Student: The target is a DUF4188 domain-containing protein from Mycobacteriales: MAAREARRMTNKTPPEGTTLFLIGMSMPRLRHPGAWLAVFLAMPRMLMYLKRNPEAGLLSGKLYVGVSIMVVSYWRSAEDIRRFAADAQAPHLPAWRWFNKRFADRNAVGIWHETYVIGEHETITSGISPWGLAEAVGAVPVGPGTKTAAQRSRHNVAEMSHSV
The starting design is a 79-residue minibinder: DDYDLFEVHIGASVLLVRLMNAVDSGDDSEIEEIIQDFEEIVEFIKELAKNTDDEEFKEELKEAIKNVEEFIEDVEDYQ

Predicted complex (target, then binder):
Amino acid sequence: MAAREARRMTNKTPPEGTTLFLIGMSMPRLRHPGAWLAVFLAMPRMLMYLKRNPEAGLLSGKLYVGVSIMVVSYWRSAEDIRRFAADAQAPHLPAWRWFNKRFADRNAVGIWHETYVIGEHETITSGISPWGLAEAVGAVPVGPGTKTAAQRSRHNVAEMSHSV
Amino acid sequence: DDYDLFEVHIGASVLLVRLMNAVDSGDDSEIEEIIQDFEEIVEFIKELAKNTDDEEFKEELKEAIKNVEEFIEDVEDYQ
């Protein structure tokens, strides 16, 4: 059954190794458009490439744009992320390598990223289709043992320990 | 000028949001509109490059143009 209005959903047990990857650009220095546009456009290029090449390990990714740009993505494993970052043959990564080589030392634009292998966690989706981790690994309705954030956290710890 | 560069940032931001939504939904006609709008950004940046005497800034703008043009090609190839 697809996600419905008003039903509260939470994530299915993620496979061991499921990893959250956050990557974003610092507030751009507008006077260096060659630098920040390259990084700015690299985010959607990477997502489009990864969507066409699911064997690379991306489970889901969303682009967030505001005063700068950020991608929130869930991956099969942290190793897949490292492999993608190291892959010299990825056709749409020149902007990321270009940034690392040409502009990081000039302080024209900064990039930040964080990697978290999913351990203790809880999720809730209400009034929308599954989002985030639940989109990446699947969703189930909230039930008797998962009504509160604390219950969902304990449930997820138990499920990941039990299914190993 | 800083206002012009801020407009490029805003315009690209709006277009990227529209693009990822169109990609996720398979809306090819919207993707085509977005490509045309990115081409307008390219023309705007070209005009900025014509109007500056700052050679370092002009080279930054030329690089920005190349980056947007290459991005447009990637979007066309994604379709």
């Amino acid at each position: 059954m697809a996600a419905r209005e008003a039903r509260r959903m939470t994530n299915k047990t993620p496979p061991e190794g499921t990893t959250l990857f956050l990557i974003g650009m610092s507030m751009p220095r507008l006077r260096h458009p060659g630098a920040w546009l390259a990084v700015f456009l690299a985010m959607p290029r990477m997502l489009m490439y990864l969507k066409r090449n699911p064997e690379a390990g991306l489970l889901s990714g969303k682009l967030y744009v505001g005063v700068s740009i950020m991608v929130v993505s869930y991956w099969r494993s942290a190793e897949d992320i490292r492999r993608f970052a190291a892959d010299a043959q990825a056709p749409h990564l020149p902007a990321w390598r270009w940034f690392n080589k040409r502009f990081a030392d000039r302080n024209a634009v900064g990039i930040w990223h964080e990697t978290y292998v999913i351990g203790e966690h809880e999720t809730i989706t209400s009034g929308i289709s599954p989002w985030g981790l639940a989109e990446a690994v699947g969703a189930v309705p909230v039930g008797p043992g998962t009504k509160t954030a604390a219950q969902r956290s304990r449930h997820n710890v138990a499920e990941m320990s039990h299914s190993v | 000028d800083d206002y012009d560069l801020f407009e490029v940032h805003i315009g690209a931001s709006v277009l990227l949001v529209r693009l990822m939504n169109a990609v996720d939904s398979g809306d090819d006609s919207e993707i085509e509109e977005i490509i045309q709008d990115f081409e307008e950004i390219v023309e705007f940046i070209k005009e900025l490059a014509k109007n500056t005497d700052d050679e370092e800034f002009k080279e930054e703008l030329k690089e920005a143009i190349k980056n947007v043009e290459e991005f447009i090609e990637d979007v066309e190839d994604y379709q």
Where do they meet?

Tutor: The binder's first helix lies along a hydrophobic stretch of the target that includes Leu30, Trp36, Phe40, Pro44 and Val65. Its third helix runs from the target's His32, Pro33 and Gly34 past Leu41 and Arg45 to Met48 and Arg52. All structures, and every change's effect on binding, are computed rather than measured.

Student: With that design as the reference, what if the binder has isoleucine in place of Met20 and methionine in place of Glu60?

Tutor: Predicted affinity falls sharply. Ile20 keeps the same neighbours. Met60 still rests against the target's His32 and Pro33 but loses glutamate's hydrogen bonds to His32 and the Gly34 backbone, and its salt bridge to Arg106. Those polar losses may matter, though neither change is tested alone.

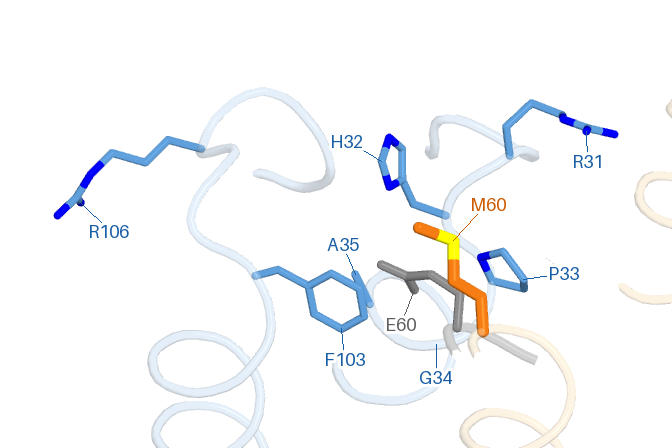
Methionine (orange) in place of Glu60 (gray), with target residues including His32, Gly34 and Arg106 in blue. Only one of the repeated predictions is pictured each time, with dashes for its possible hydrogen bonds; the description keeps to bonds found in a majority of the models.

Student: What about arginine in place of Glu63 and isoleucine in place of Val68?

Tutor: This is predicted to improve binding, and the mutant becomes the reference. On the third helix, the larger Ile68 settles against the target's Leu37, which valine only grazes. Arg63 keeps contact with the target's Gly34 but gives up a salt bridge to Arg102. Fuller hydrophobic packing plausibly outweighs that loss.

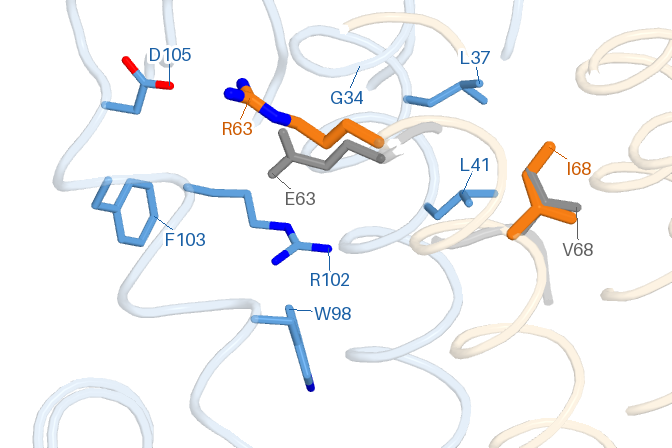
Arginine in place of Glu63 and isoleucine in place of Val68, with target Gly34, Leu37 and Arg102.

Student: Tyrosine in place of Phe6 and histidine in place of Phe71?

Tutor: Predicted binding is much weaker. Tyr6 slips off the target's Leu30, while His71 keeps the target's Leu41 and Pro44 but loses Arg45 and Met48. A smaller, more polar ring probably covers that patch poorly.

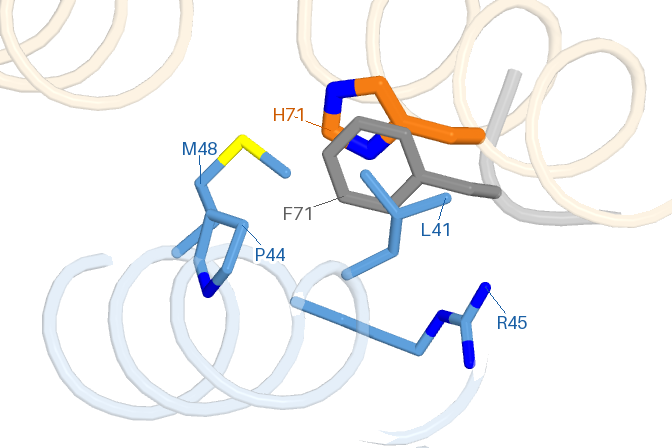
Histidine in place of Phe71, with target Leu41, Pro44, Arg45 and Met48.

Student: Valine in place of Met20 and methionine in place of Asn67?

Tutor: The pair is predicted to impair binding severely. Val20 reaches the same residues with less bulk. Met67 trades a hydrogen bond to the target's Gly34 backbone for wider packing, and the binder's Glu60 loses some bonding to the target's Gly34 and Ala35. Either change could be responsible.

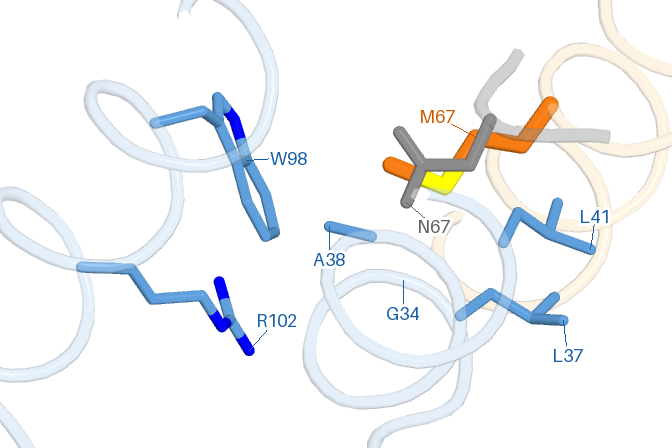
Methionine in place of Asn67, with target Gly34, Leu37, Ala38 and Trp98.

Student: How about arginine in place of Leu61 and asparagine in place of Arg63?

Tutor: Predicted affinity drops steeply. Position 61 loses its light touch on the target's Pro33, and Asn63 hardly reaches the target's Gly34. These small losses explain little; a charge replacing leucine may disturb the binder's own packing.

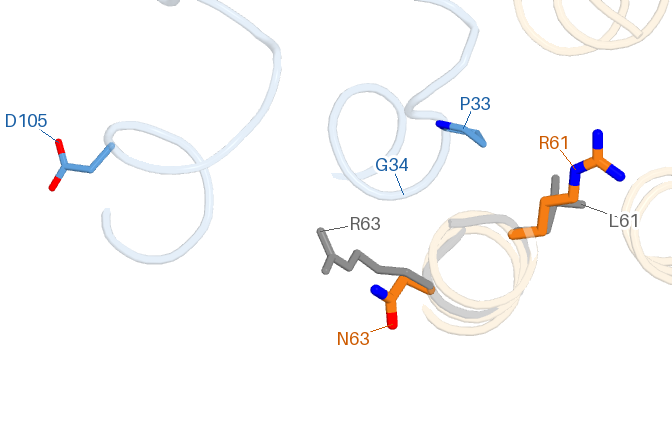
Arginine in place of Leu61 and asparagine in place of Arg63, with target Pro33 and Gly34.

Student: Isoleucine in place of Leu5, valine in place of Phe57, alanine in place of Glu60 and phenylalanine in place of Leu61?

Tutor: Predicted binding is far weaker, and no reliable arrangement of the complex emerges. In the reference, these residues face the target from Leu30 to Ala35. Alanine cannot make glutamate's side-chain hydrogen bonds there, which may contribute.

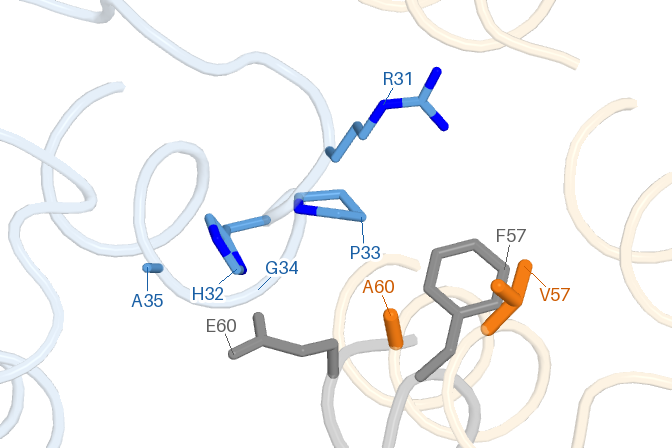
Alanine in place of Glu60 and valine in place of Phe57, with target Arg31 through Ala35.

Student: Asparagine in place of Ala12 and glutamate in place of Asp54?

Tutor: Predicted affinity falls. Glu54, in a binder loop, gains a salt bridge to the target's Arg31, but Phe6 loses the target's Leu30. Asn12 only brushes the target's Leu37 and Phe40, hydrophobic company that probably suits an amide poorly.

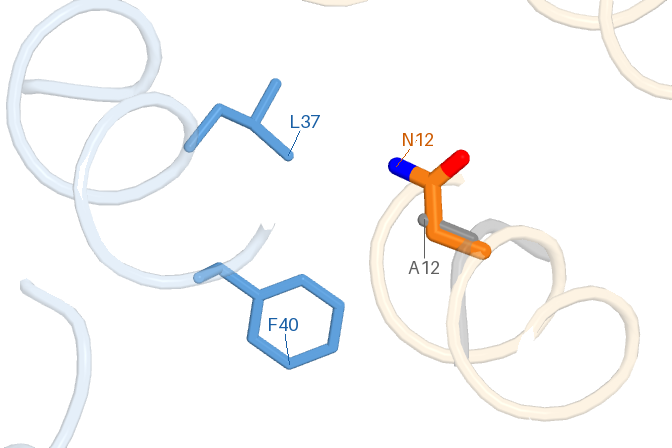
Asparagine in place of Ala12, with target Leu37 and Phe40.

Student: What of aspartate in place of Phe6, serine in place of Met20, methionine in place of Glu60 and glycine in place of Gln79?

Tutor: They are predicted to impair binding greatly, leaving the binder's placement uncertain. The reference's Phe6 covers the target's Leu30, and its Met20 covers the target's Pro44, Leu47 and Leu63. Small polar replacements presumably sacrifice that packing.

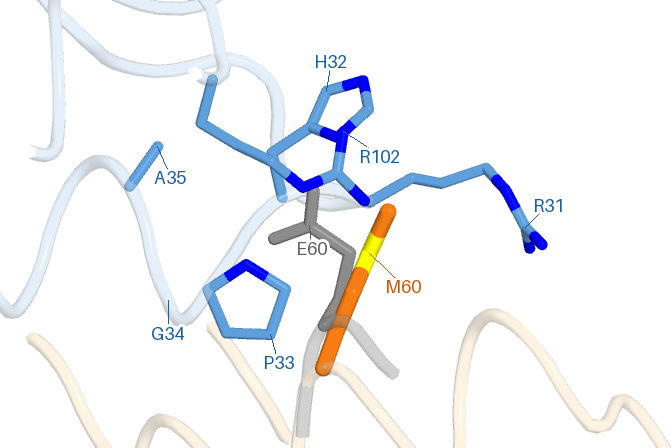
Methionine in place of Glu60, with target His32, Pro33 and Gly34.

Student: Glycine in place of Leu5, phenylalanine in place of Leu16, tyrosine in place of Phe57 and isoleucine in place of Tyr78?

Tutor: Predicted affinity falls a long way, with no trustworthy structure to read. Leu16 normally nestles among the target's Phe40, Leu41, Pro44 and Leu63, where a ring might crowd. Glycine also removes the side chain that meets the target's Leu30 and Arg31.

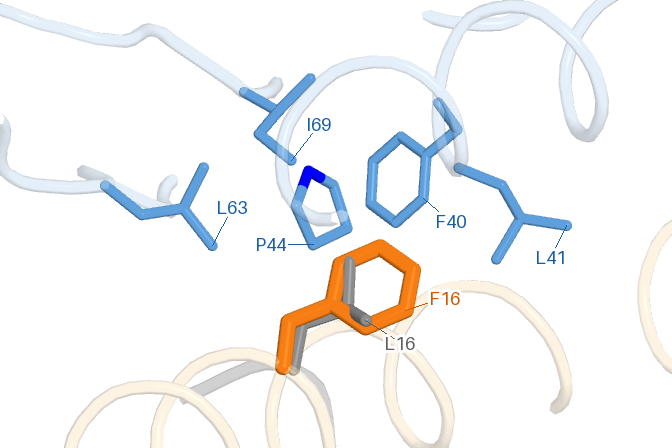
Phenylalanine in place of Leu16, with target Phe40, Leu41, Pro44 and Leu63.

Student: Valine in place of both Ser13 and Phe57, aspartate in place of Glu60 and tyrosine in place of Phe71?

Tutor: Predicted binding is much weaker, and the new contacts cannot be assigned with confidence. Aspartate may be too short to reach the target's Gly34 and Ala35 backbone as glutamate does, but the other changes could matter equally.

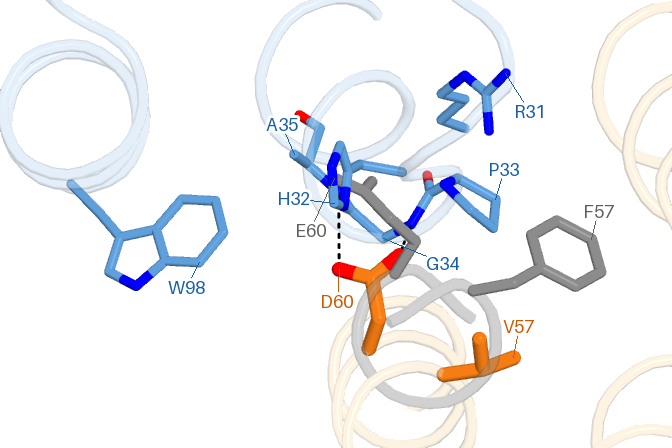
Aspartate in place of Glu60 and valine in place of Phe57, with target Arg31 through Ala35.

Student: Tryptophan in place of Phe6, glycine in place of Ala64, glutamine in place of Glu70 and phenylalanine in place of Tyr78?

Tutor: Predicted affinity is about unchanged, so the reference stays. Trp6 still meets the target's Leu30, and Phe78 the target's Met48 and Arg52, suggesting that both positions accept other rings. Gly64 loosens contact with the target's Pro33, and position 70 remains peripheral.

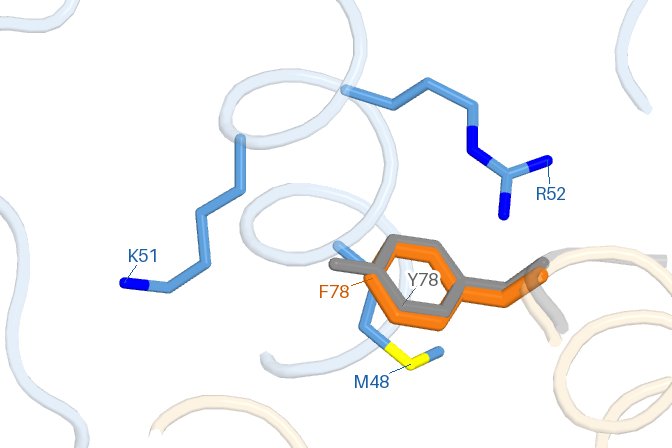
Phenylalanine in place of Tyr78, with target Met48, Lys51 and Arg52.

Student: And phenylalanine in place of His9, glutamate in place of Gln36, leucine in place of Asn67 and valine in place of Ile68?

Tutor: Predicted binding holds roughly level, and the reference is kept. Phe9 adds contact with the target's Pro28 and Phe40, while Leu67 exchanges a hydrogen bond for packing on the target's Gly34 and Leu37. Val68 still reaches that leucine, and Glu36 makes no lasting contact. Extra packing may offset lost hydrogen bonding.

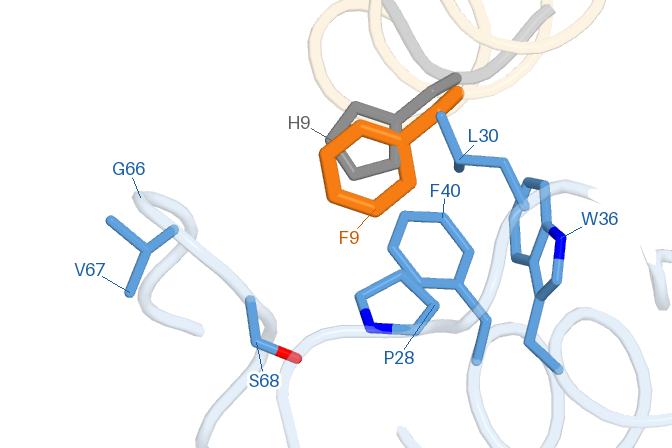
Phenylalanine in place of His9, with target Pro28, Leu30, Trp36 and Phe40.

Student: Glutamate in place of Val23 and aspartate in place of Phe71?

Tutor: Predicted affinity plunges, and the binder has no dependable pose. The original residues both lie against the target's Met48, with Phe71 also covering Leu41, Pro44 and Arg45. Burying carboxylates on this largely nonpolar surface is probably costly, even near an arginine.

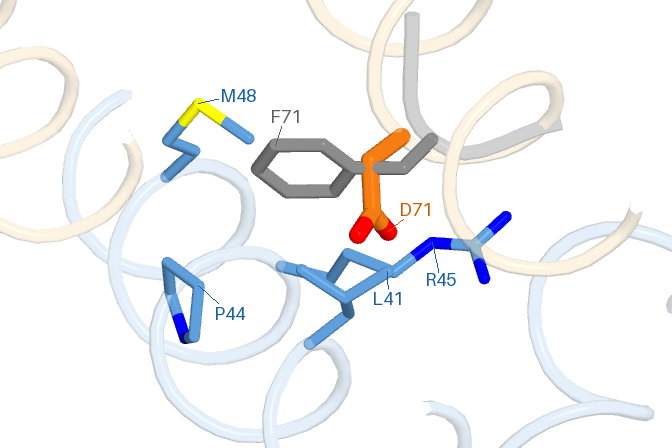
Aspartate in place of Phe71, laid onto the reference's pose, with target Leu41, Pro44, Arg45 and Met48.

Student: Threonine in place of Ser13 and arginine in place of Val75?

Tutor: Together they are predicted to impair binding heavily. Thr13 gains packing on the target's Val65 and Gly66 and a hydrogen bond to the Gly66 backbone. However, Arg75 loses valine's contact with the target's Met48, and Tyr78 stops resting on the target's Arg52. The long, charged replacement seems the likelier cause.

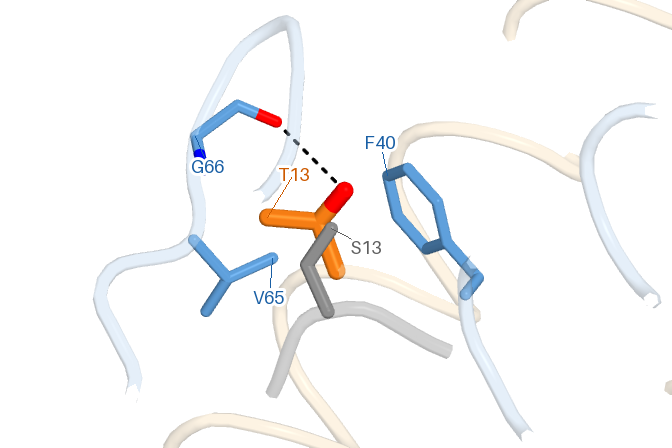
Threonine in place of Ser13, with target Phe40, Val65 and Gly66.

Student: Tyrosine in place of Phe6, valine in place of Ala12, threonine in place of Ser13 and glutamine in place of Glu60?

Tutor: Predicted affinity rises, making this mutant the reference. Where alanine and serine scarcely touch the target, Val12 now meets its Leu37, and Thr13 its Val65 and Gly66. Tyr6 retains the target's Leu30, and Gln60 preserves the hydrogen bonds to the target's Gly34 and Ala35 without a charge. A snugger first helix may explain the gain, although no single change can be credited.

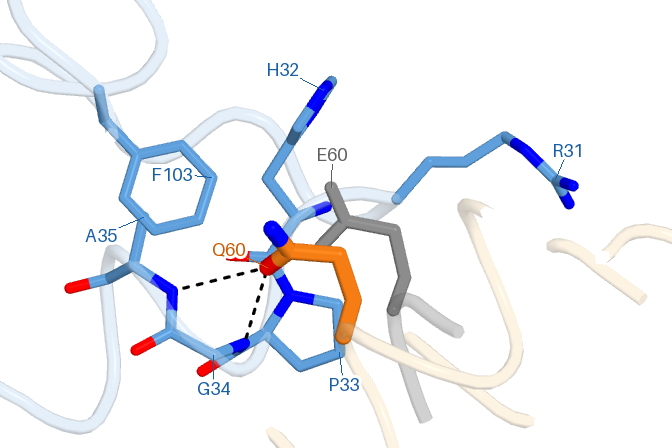
Glutamine in place of Glu60, with target His32, Pro33, Gly34 and Ala35.

Student: Leucine in place of Thr13, isoleucine in place of Phe57, and histidine in place of both Gln60 and Tyr78?

Tutor: Predicted binding is far weaker. Leu13 exchanges the target's Gly66 for Phe40, and the binder's His9 loses its hydrogen bond to that glycine. Ile57 withdraws from the target's Arg31, His60 loses the bond to the target's Ala35, and His78 keeps its partners. These losses may add up.

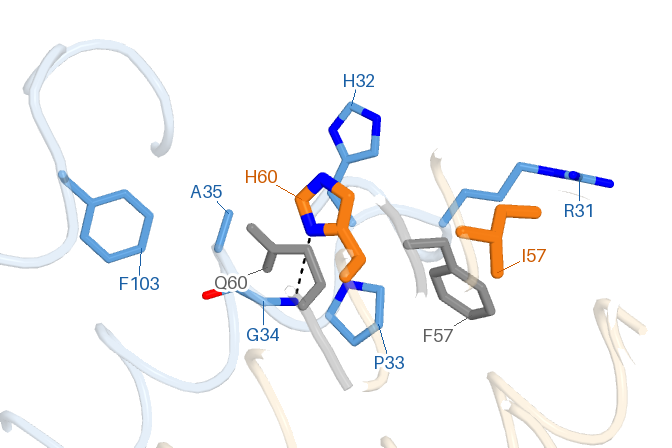
Histidine in place of Gln60 and isoleucine in place of Phe57, with target Arg31 through Ala35.

Student: Valine in place of Leu5, isoleucine in place of Val17, glutamate in place of Asp54 and tyrosine in place of Phe71?

Tutor: There is a large fall in predicted affinity. Val5 no longer reaches the target's Arg31, and the binder's Val8 loses the target's Trp36. Yet Ile17 gains packing on the target's Val65, and Glu54 and Tyr71 keep the old partners, so the contacts hardly explain such a drop.

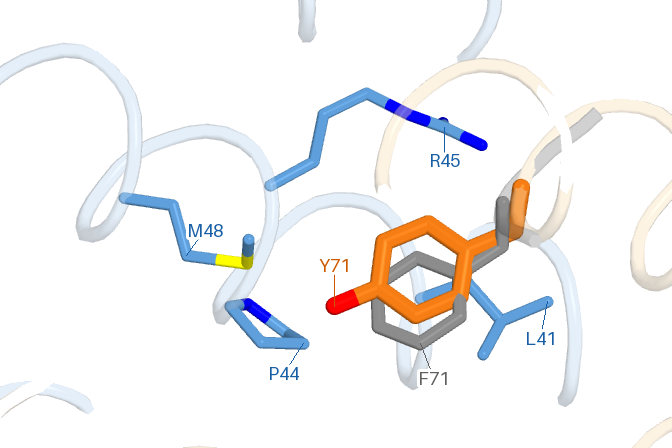
Tyrosine in place of Phe71, with target Leu41, Pro44 and Arg45.

Student: Which design is best overall?

Tutor: The one carrying Tyr6, Val12, Thr13, Gln60, Arg63 and Ile68, with a confidently modelled interface and stronger predicted binding than the start: DDYDLYEVHIGVTVLLVRLMNAVDSGDDSEIEEIIQDFEEIVEFIKELAKNTDDEEFKEQLKRAIKNIEEFIEDVEDYQ

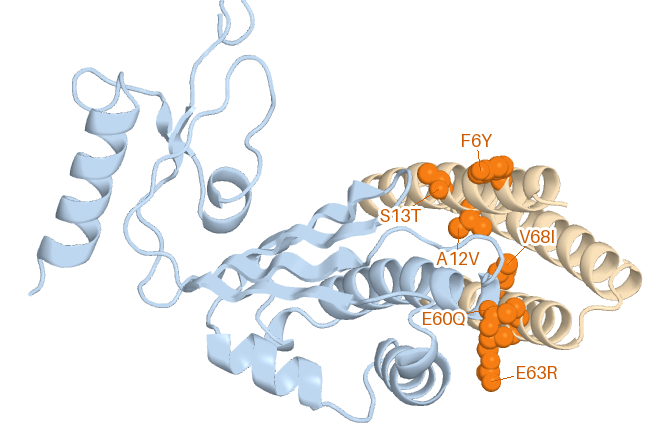
The final complex, target pale blue and binder pale orange, with side chains that differ from the start as orange spheres.

Student: So what does this target want from a binder?

Tutor: The predictions favor two largely hydrophobic helical faces with well-placed polar groups. On the first helix, that means Leu5 and an aromatic residue at 6 against the target's Leu30, histidine or phenylalanine at 9 by its Trp36, and small branched residues at 12 and 13. Leu16 and Met20 cover the patch around the target's Pro44.

On the third helix, they favor glutamine or glutamate at 60 to hydrogen-bond with the target's Gly34 and Ala35 backbone. Phe57 meets the target's Arg31, Ile68 its Leu37, Phe71 its Leu41 and Pro44, and tyrosine or phenylalanine at 78 its Met48 and Arg52. Binder aspartates at 24, 54 and 74 pair with the target's Lys51, Arg31 and Arg45.

The predictions disfavor charges at the binder's hydrophobic positions 23, 61, 71 and 75, and every mutant replacing Leu5, Met20, Phe57 or Phe71. Since the changes always come in groups, each of these preferences remains an inference.